# A nanobody against thioredoxin: review of the interface

The target was thioredoxin, a small redox protein. The site was a largely hydrophobic surface formed by helix and strand residues, with charged side chains around its rim.

Target sequence: MSDKIIHLTDDSFDTDVLKADGAILVDFWAEWCGPCKMIAPILDEIADEYQGKLTVAKLNIDQNPGTAPKYGIRGIPTLLLFKTVKWRQPKWVHCLKVS

Starting nanobody (VHH, 122 residues): ELQLVESGGGLVQAGGSLTVSCAASGFNYVVLDMGWSRQAPGKERELVAGIEVGGEIKYADTVKGRFTISRDNAKNTLYLQMNSLKPEDTAMYYCARKVISLSLPISPKTYWGQGTQVTVSG

The two are predicted to dock like this:
Amino acid sequence: MSDKIIHLTDDSFDTDVLKADGAILVDFWAEWCGPCKMIAPILDEIADEYQGKLTVAKLNIDQNPGTAPKYGIRGIPTLLLFKTVKWRQPKWVHCLKVS
Amino acid sequence: ELQLVESGGGLVQAGGSLTVSCAASGFNYVVLDMGWSRQAPGKERELVAGIEVGGEIKYADTVKGRFTISRDNAKNTLYLQMNSLKPEDTAMYYCARKVISLSLPISPKTYWGQGTQVTVSG
């Protein structure tokens, strides 16, 4: 498990994703999800390669059930890319759904 | 899958300008990086310009100030505006995207277009 990956909670999501600067790739996952475990090493490689350019974060949906419904997530794994416009502070959050 | 199709190449005289385009189509991917590379006869392919996932733009030293990379997200199209063209810019120009492919198995992949020829005479 890479020490570069941010482990989100429902409580930290606003600060660590929505109000953060730059691009954040969020992986919605759970322990029971076999395909989620298959992408974990790929996310570790991406986090290493894109250090300083992209933040990779994970949210466990069993431990943190409050966030996924807000984004219409109906299955896992789901990857969402959040991108803010730094100088146009925070009303410009771009979420690119990928599932 | 992701498909990339370049267009806009051609013959142009030295000092002239040309824009090449790269239309992307397909589903089930997250784009990380995109850019243009070129390959002249007898030479290795070299990066010309790129847009990174964080928005940072990079240019090769040989094209800085003359070339401009841009994108139109609504058209899913990447552009390279080439000004003040020189004979040494003659090459096959390829667009590329580095993505996370969401087709099983999920994996990082780099996709390339077929290329568009730019020939600068003079």
């Amino acid at each position: 498990m890479s020490d570069k990956i941010i482990h989100l909670t429902d409580d930290s999501f606003d600060t660590d994703v929505l109000k953060a600067d730059g691009a954040i790739l969020v992986d919605f996952w759970a322990e029971w999800c076999g395909p989620c475990k298959m992408i974990a090493p790929i996310l570790d490689e991406i986090a290493d390669e894109y250090q300083g350019k992209l933040t990779v974060a994970k949210l466990n949906i069993d431990q943190n059930p409050g966030t996924a419904p807000k984004y219409g997530i109906r299955g896992i794994p789901t990857l969402l890319l959040f991108k803010t416009v730094k100088w146009r502070q925070p009303k410009w959050v771009h979420c690119l759904k990928v599932s | 899958e992701l498909q990339l199709v370049e267009s806009g190449g051609g013959l142009v005289q030295a000092g002239g300008s040309l824009t090449v385009s790269c239309a992307a189509s397909g589903f089930n991917y997250v784009v990380l990086d995109m850019g243009w590379s070129r390959q002249a006869p007898g030479k290795e392919r070299e990066l010309v310009a790129g847009i990174e996932v964080g928005g940072e733009i990079k240019y090769a030293d040989t094209v800085k100030g003359r070339f401009t990379i841009s994108r139109d997200n609504a058209k899913n199209t990447l552009y390279l505006q080439m000004n003040s063209l020189k004979p040494e810019d003659t090459a096959m120009y390829y667009c590329a995207r580095k993505v996370i492919s969401l087709s099983l198995p999920i994996s990082p992949k780099t996709y390339w277009g077929q290329g568009t020829q730019v020939t600068v005479s003079g």

All structures and outcomes here were computed, and none was measured. Numbering is sequential along each chain and follows no antibody scheme.

The helical side of the site comprised target Met38, Ile39, Ile42, Ile46 and Tyr50, edged by the acidic Glu45 and Glu49. Strands supplied Ala23, Leu25, Leu79, Leu81, Lys83 and Leu96, and loops added Lys53, Leu54 and Val98.

In the starting model, binder Leu32, Asp33, Val53 and Lys98 gathered around target Tyr50. Binder Glu52 and Lys98 formed salt bridges with target Lys53 and Glu49, respectively, while CDR3 residues Ile100, Leu102 and Ile106 made hydrophobic contacts. Each variant was built from and compared with the best design up to that point, called the parent.

## The Tyr50 region and the neighbouring hydrophobic surface

The predicted binding call for V30I/K98L/T110L was a loss. In the parent, binder Val30 in CDR1 grazed target Leu25, and Thr110 in CDR3 had no stable contact. Binder Lys98 paired with target Glu49 and lay against Tyr50. The variant could not be placed reliably, so its contacts were unknown. Removing the lysine's charge was a plausible cause, although this variant alone could not separate the three mutations.

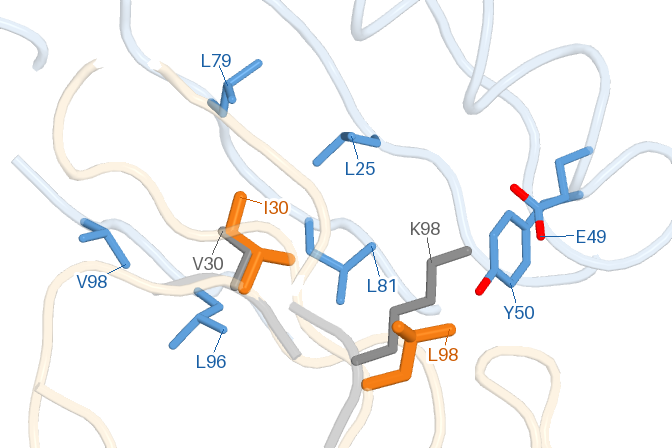
V30I and K98L near target Leu25, Glu49 and Tyr50, with old side chains in gray, new ones in orange and target residues in blue. The close-ups each come from a single predicted structure, whose polar contacts are dashed; the discussion ignores those that don't recur across predictions.

The L102Y variant was modelled as neither stronger nor weaker than the parent. Binder Leu102 in CDR3 had rested on target Val98. Tyrosine kept that contact, reached target Leu79 and hydrogen-bonded to its backbone, while binder Pro108 gained contact with target Ile46. The cost of taking a hydroxyl out of water may have offset these additions. Leucine was retained.

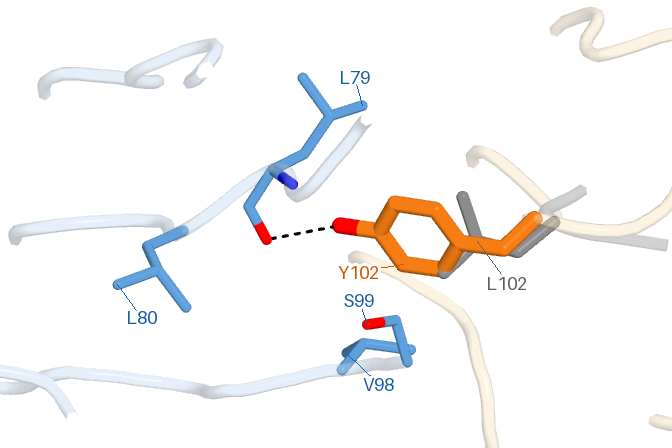
L102Y beside target Leu79 and Val98.

After V53Y, the binder showed a loss in computed affinity relative to the parent. Val53 in CDR2 had fitted against target Tyr50 and Leu54, and the tyrosine variant had no dependable binding geometry. A long aromatic side chain was probably too large for a space that suited compact valine.

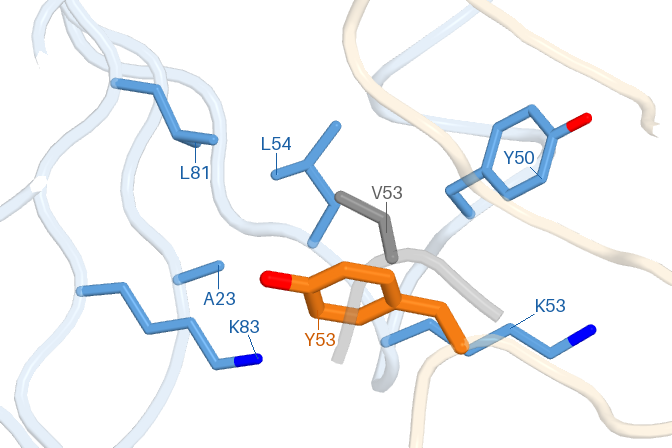
V53Y with target Tyr50, Lys53 and Leu54.

For the I100W variant, predicted affinity declined. Ile100 in CDR3 had met target Ile46, one aliphatic side chain against another. With tryptophan, the model did not settle on a trustworthy complex. The rigid indole may have crowded the helix, since a hydrophobic replacement still has to match the available shape.

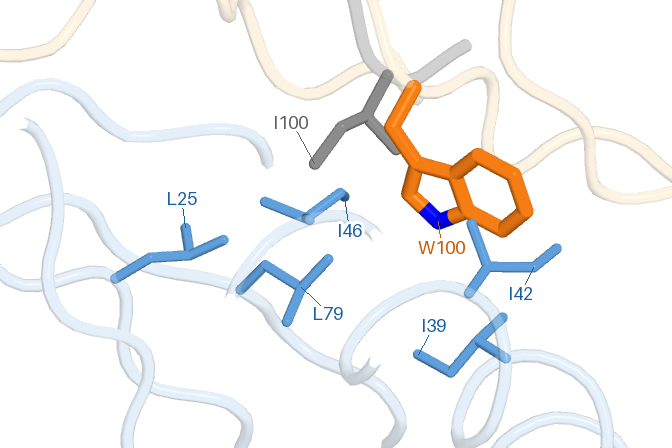
I100W among target Ile39, Ile42, Ile46 and Leu79.

The computed call for Y29W/V30E/V53E was a large loss. Binder Tyr29 in CDR1 had made no lasting contact, but Val30 lay near target Leu25 and Val53 against target Tyr50 and Leu54. The variant's placement was uncertain. Carboxylates are costly to bury against nonpolar surfaces, which made the glutamates the likelier culprits without clearing the tryptophan.

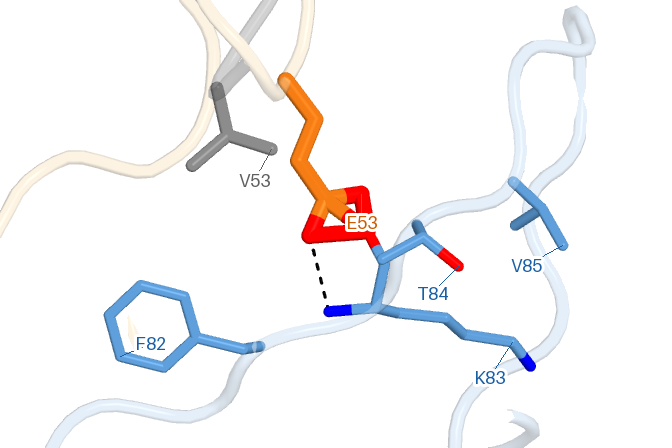
V53E with target Phe82, Lys83, Thr84 and Val85, the old binder superimposed on the new pose.

Built from the same parent, L32V/V53I/K98Y was predicted to be the weaker binder. Leu32 in CDR1, Val53 in CDR2 and Lys98 in CDR3 had all touched target Tyr50, and no reliable arrangement emerged once they were replaced. Two mutations were conservative, but the set reshaped the surroundings of that ring and removed the charged partner of target Glu49. Either effect could have mattered.

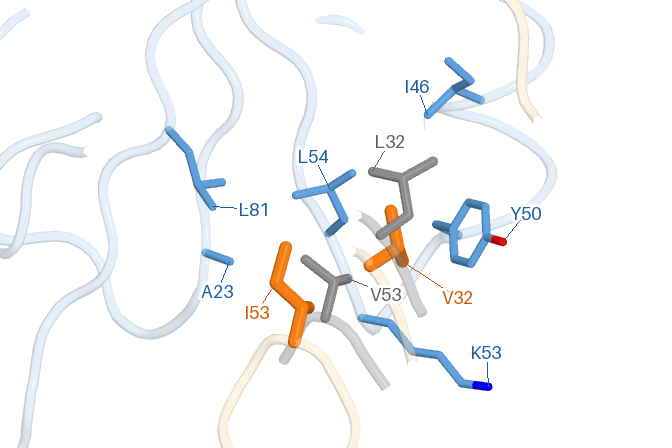
V53I and L32V around target Ile46, Tyr50 and Leu54.

After Y29L/L32F/D33L, expected affinity fell far below the parent's. Within this stretch of CDR1, Tyr29 had no steady partner, whereas Leu32 and Asp33 lay against target Tyr50 and Asp33 also hydrogen-bonded to it. The new contacts could not be assigned. Leucine's side chain cannot make that hydrogen bond and phenylalanine needs more room, so both were reasonable suspects.

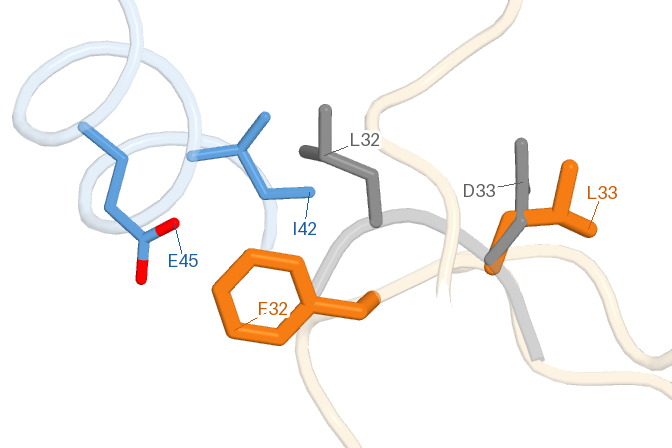
L32F and D33L with target Ile42 and Glu45, the old binder superimposed on the new pose.

For K98L alone, modelled affinity declined. This mutation was therefore enough to do harm without V30I or T110L. No convincing pose was obtained, but leucine could not have preserved the salt bridge to target Glu49, whatever packing it offered Tyr50. The result suggested that this acidic rim favored a positive partner. The starting design remained the parent.

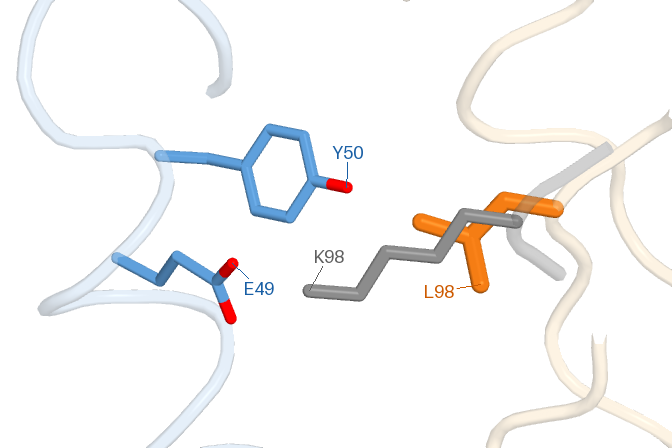
K98L beside target Glu49 and Tyr50.

## The helix face and the Lys53 loop

The predicted call for I106F was a gain. Ile106 in CDR3 had contacted only target Ile39, whereas phenylalanine spread across Pro35, Met38 and Ile39. This end of the helix apparently had room for a ring, and covering more of its nonpolar surface was the likely benefit. I106F was carried forward.

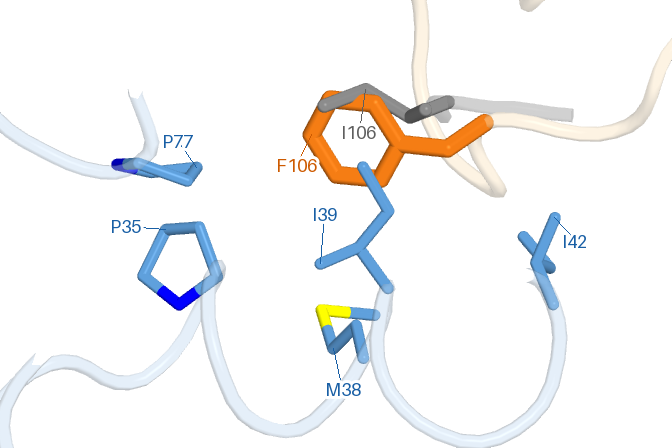
I106F with target Pro35, Met38 and Ile39.

The G54E variant, built on that new parent, was computed to bind about equally well. Gly54 in CDR2 had only skimmed target Ala23, Lys53 and Lys83. Glutamate lay against Lys53 but formed no salt bridge with it. Binder Val53 also gained contact with that lysine, as did binder Pro108 with target Ile46. The extra packing brought no evident advantage, and the mutation was not kept.

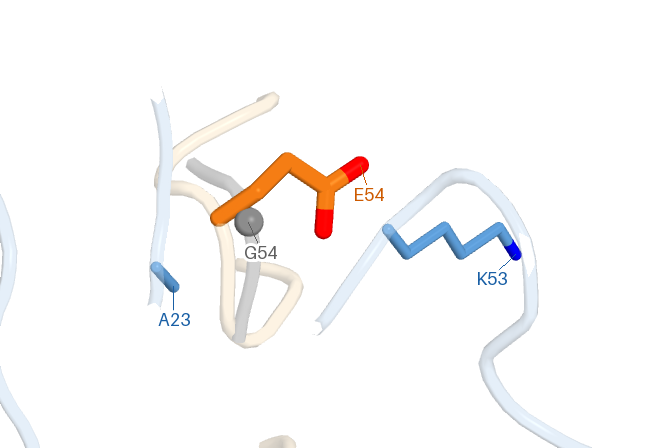
G54E near target Ala23 and Lys53.

After P108R, the binder showed a gain in predicted affinity over the parent. Pro108 in CDR3 had rested on target Ile42. Arginine ran along Ile42 and Ile46 and formed salt bridges with Glu45 and Glu49, while binder Lys98 lost its own bridge to Glu49. An aliphatic stem with a positive tip seemed well matched to a hydrophobic helix face edged with acids. The parent now carried I106F/P108R.

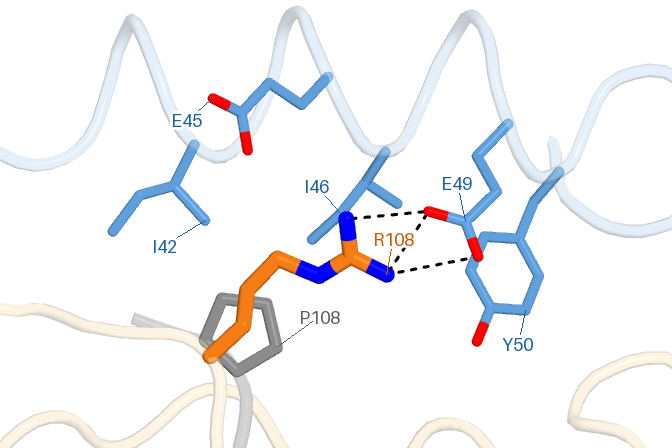
P108R along target Ile42, Glu45, Ile46 and Glu49.

For the F106V variant, computed affinity dropped. Valine touched target Ile39 and Ile42 but gave up the phenylalanine's contacts with Pro35 and Met38. The binder shifted, bringing its Ile100 against target Leu79, without making up the difference. This supported the inference that reach toward the Met38 end of the helix was useful, and Phe106 stayed.

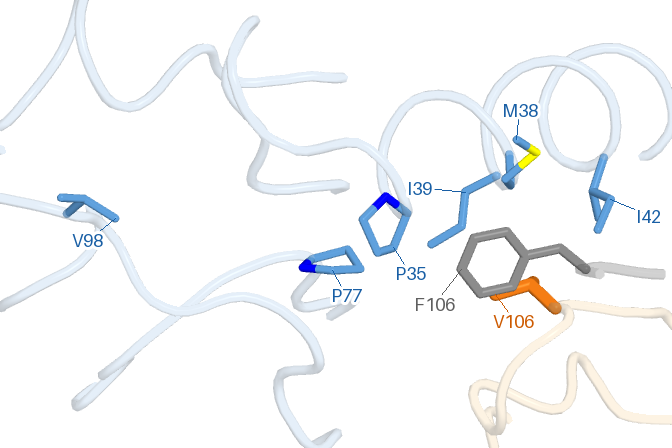
F106V with target Pro35, Met38, Ile39 and Ile42.

## The strand surface near Leu96

The modelled binding call for N28T was a loss. Asn28 in CDR1 had brushed target Leu96 and Lys97, and threonine kept only a faint contact with Lys97. Such marginal contacts did not explain the result.

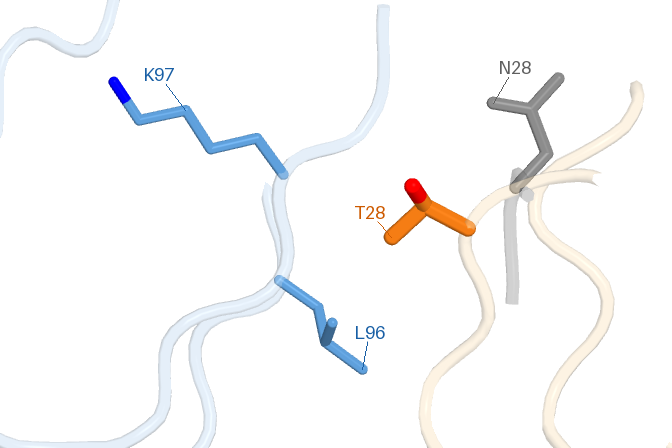
N28T near target Leu96 and Lys97, the old binder superimposed on the new pose.

The V30W/G54R/L102S variant was predicted to be a far weaker binder than the parent. In that parent, binder Val30 sat against target Leu79 and Leu96, Leu102 against Leu96 and Val98, and Gly54 close to Lys53 and Lys83. The variant gave no credible pose. Tryptophan may have crowded the strands, serine may have left them uncovered, and arginine may have been repelled by the lysines. Their individual effects were unresolved, and none was kept.

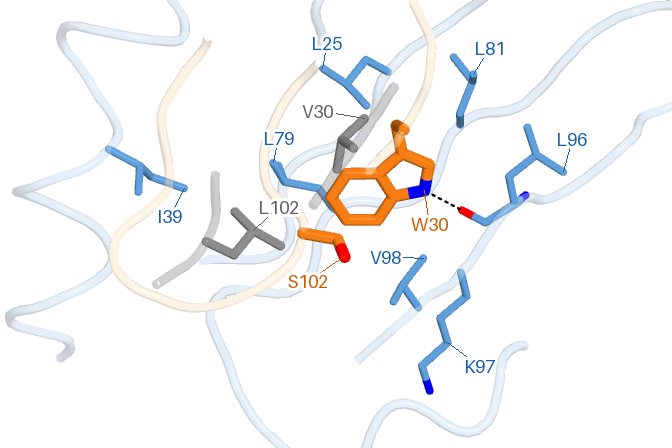
V30W and L102S among target Leu25, Leu79, Leu96 and Val98.

## The charged rims

After G54D/F106P/R108I, expected affinity rose above the parent's. Where binder Gly54 had made only glancing contacts, aspartate lay against target Lys53 and formed a salt bridge with it. Binder Glu56 gained a bridge to the same lysine, and Val53 came into contact with it too.

Along the helix, binder Pro106 kept the phenylalanine's contacts with target Met38 and Ile39 but not Pro35. Binder Ile108 lay across target Ile42, Glu45 and Ile46, and with the arginine's salt bridges gone, binder Lys98 paired with Glu49 again. Better charge pairing around Lys53 was an attractive explanation, but no mutation could be credited alone. All three were carried forward.

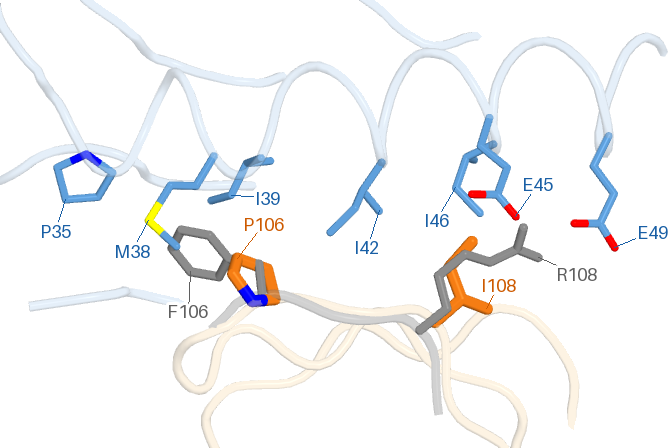
F106P and R108I along target Met38, Ile39, Ile42, Glu45 and Ile46.

For N28G/S101D/I108R, predicted affinity held steady. Glycine at binder position 28 lost a faint contact with target Leu96, and CDR3 position 101 had no persistent contact as either serine or aspartate. Arg108 kept the packing against target Ile42 and Ile46, lost that with Glu45, and took over the Glu49 salt bridge from binder Lys98. The two basic residues thus appeared to be alternative partners for one acid, although the other mutations could have masked an effect. The parent was unchanged.

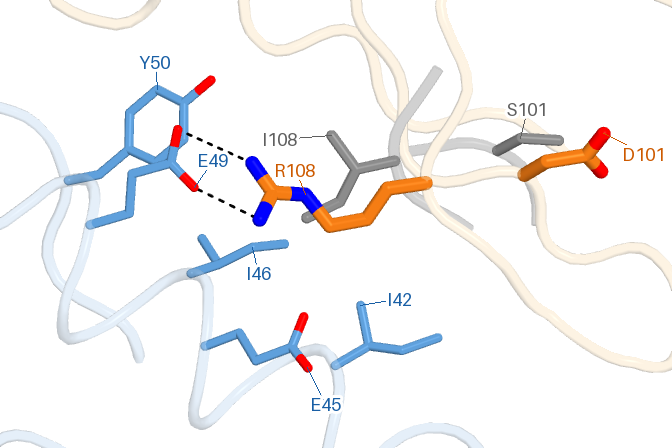
I108R and S101D with target Ile42, Glu45, Ile46 and Glu49.

## CDR1 against Tyr50 and the strands

The computed call for L32G was a large loss. Binder Leu32 had lain against target Tyr50, and without its side chain the complex could not be modelled with confidence. As a single mutation, this showed the importance of the position more directly than the earlier combinations. Glycine probably left a gap beside the ring and may also have loosened CDR1.

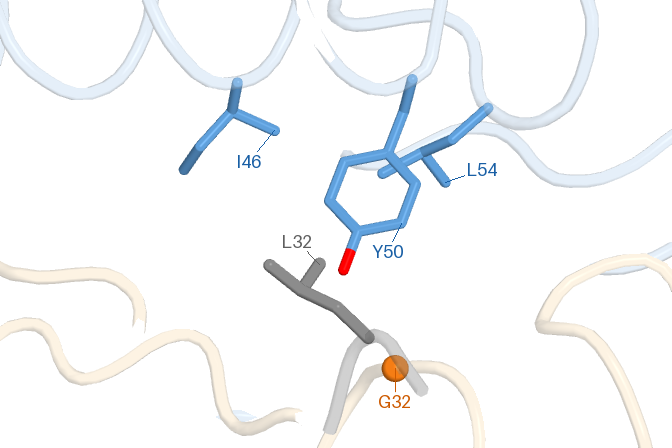
L32G near target Ile46, Tyr50 and Leu54.

The V30I variant was predicted to bind neither more nor less strongly than the parent. Binder Val30 had contacted target Leu79, and isoleucine reached Leu25 as well. The strand surface seemed to accommodate the extra carbon without rewarding it, so valine was retained.

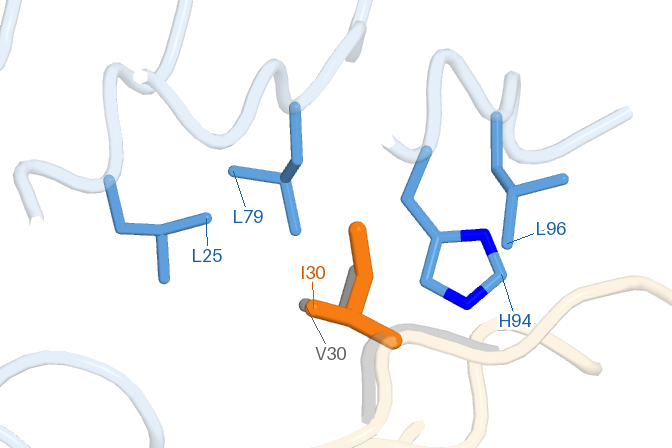
V30I with target Leu25 and Leu79.

## The whole interface

The best design overall was the G54D/F106P/R108I variant, which differed from the start by G54D/I106P/P108I. It was predicted to bind far better than the starting nanobody, and its interface was modelled with moderate confidence.

Final sequence: ELQLVESGGGLVQAGGSLTVSCAASGFNYVVLDMGWSRQAPGKERELVAGIEVDGEIKYADTVKGRFTISRDNAKNTLYLQMNSLKPEDTAMYYCARKVISLSLPPSIKTYWGQGTQVTVSG

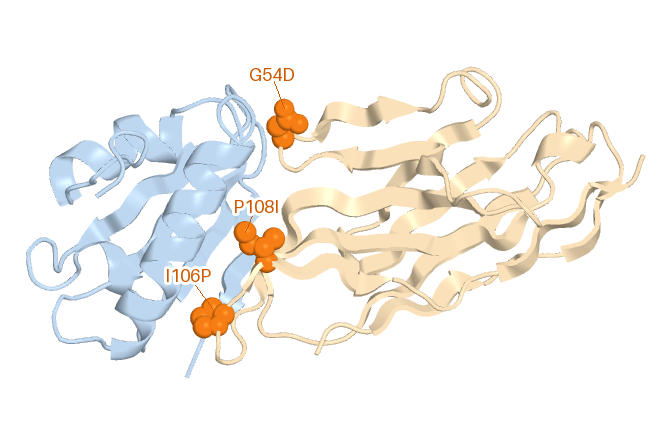
The final complex, with the target in pale blue, the binder in pale orange and the side chains of G54D/I106P/P108I as orange spheres.

The predictions favored a close fit around target Tyr50, supplied by binder Leu32, a compact Val53 and the hydrogen-bonding Asp33. Single mutations supported the first two, while the case for Asp33 rested on its contacts and one combined variant.

Along the helix, they favored nonpolar coverage from CDR3: Ile100 on target Ile46, Leu104 on Met38, and a residue at 106 that reached both Met38 and Ile39, as phenylalanine and proline did. Binder position 108 was well served by arginine or isoleucine, each spanning target Ile42 and Ile46. Toward the strands, binder position 30 accepted valine or isoleucine, and 102 accepted leucine or tyrosine.

At the rims, the favored designs matched charge. In the best of them, binder Glu52, Asp54 and Glu56 surrounded target Lys53, and every parent gave target Glu49 a positive partner through Lys98 or Arg108.

The predictions disfavored large aromatics at binder positions 53 and 100, removal of the Leu32 side chain, valine at 106, threonine at 28, and leaving target Glu49 unpaired. On the less direct evidence of combined mutations, they also argued against acids at binder positions 30 and 53, tryptophan at 30, arginine at 54 and a small polar residue at 102.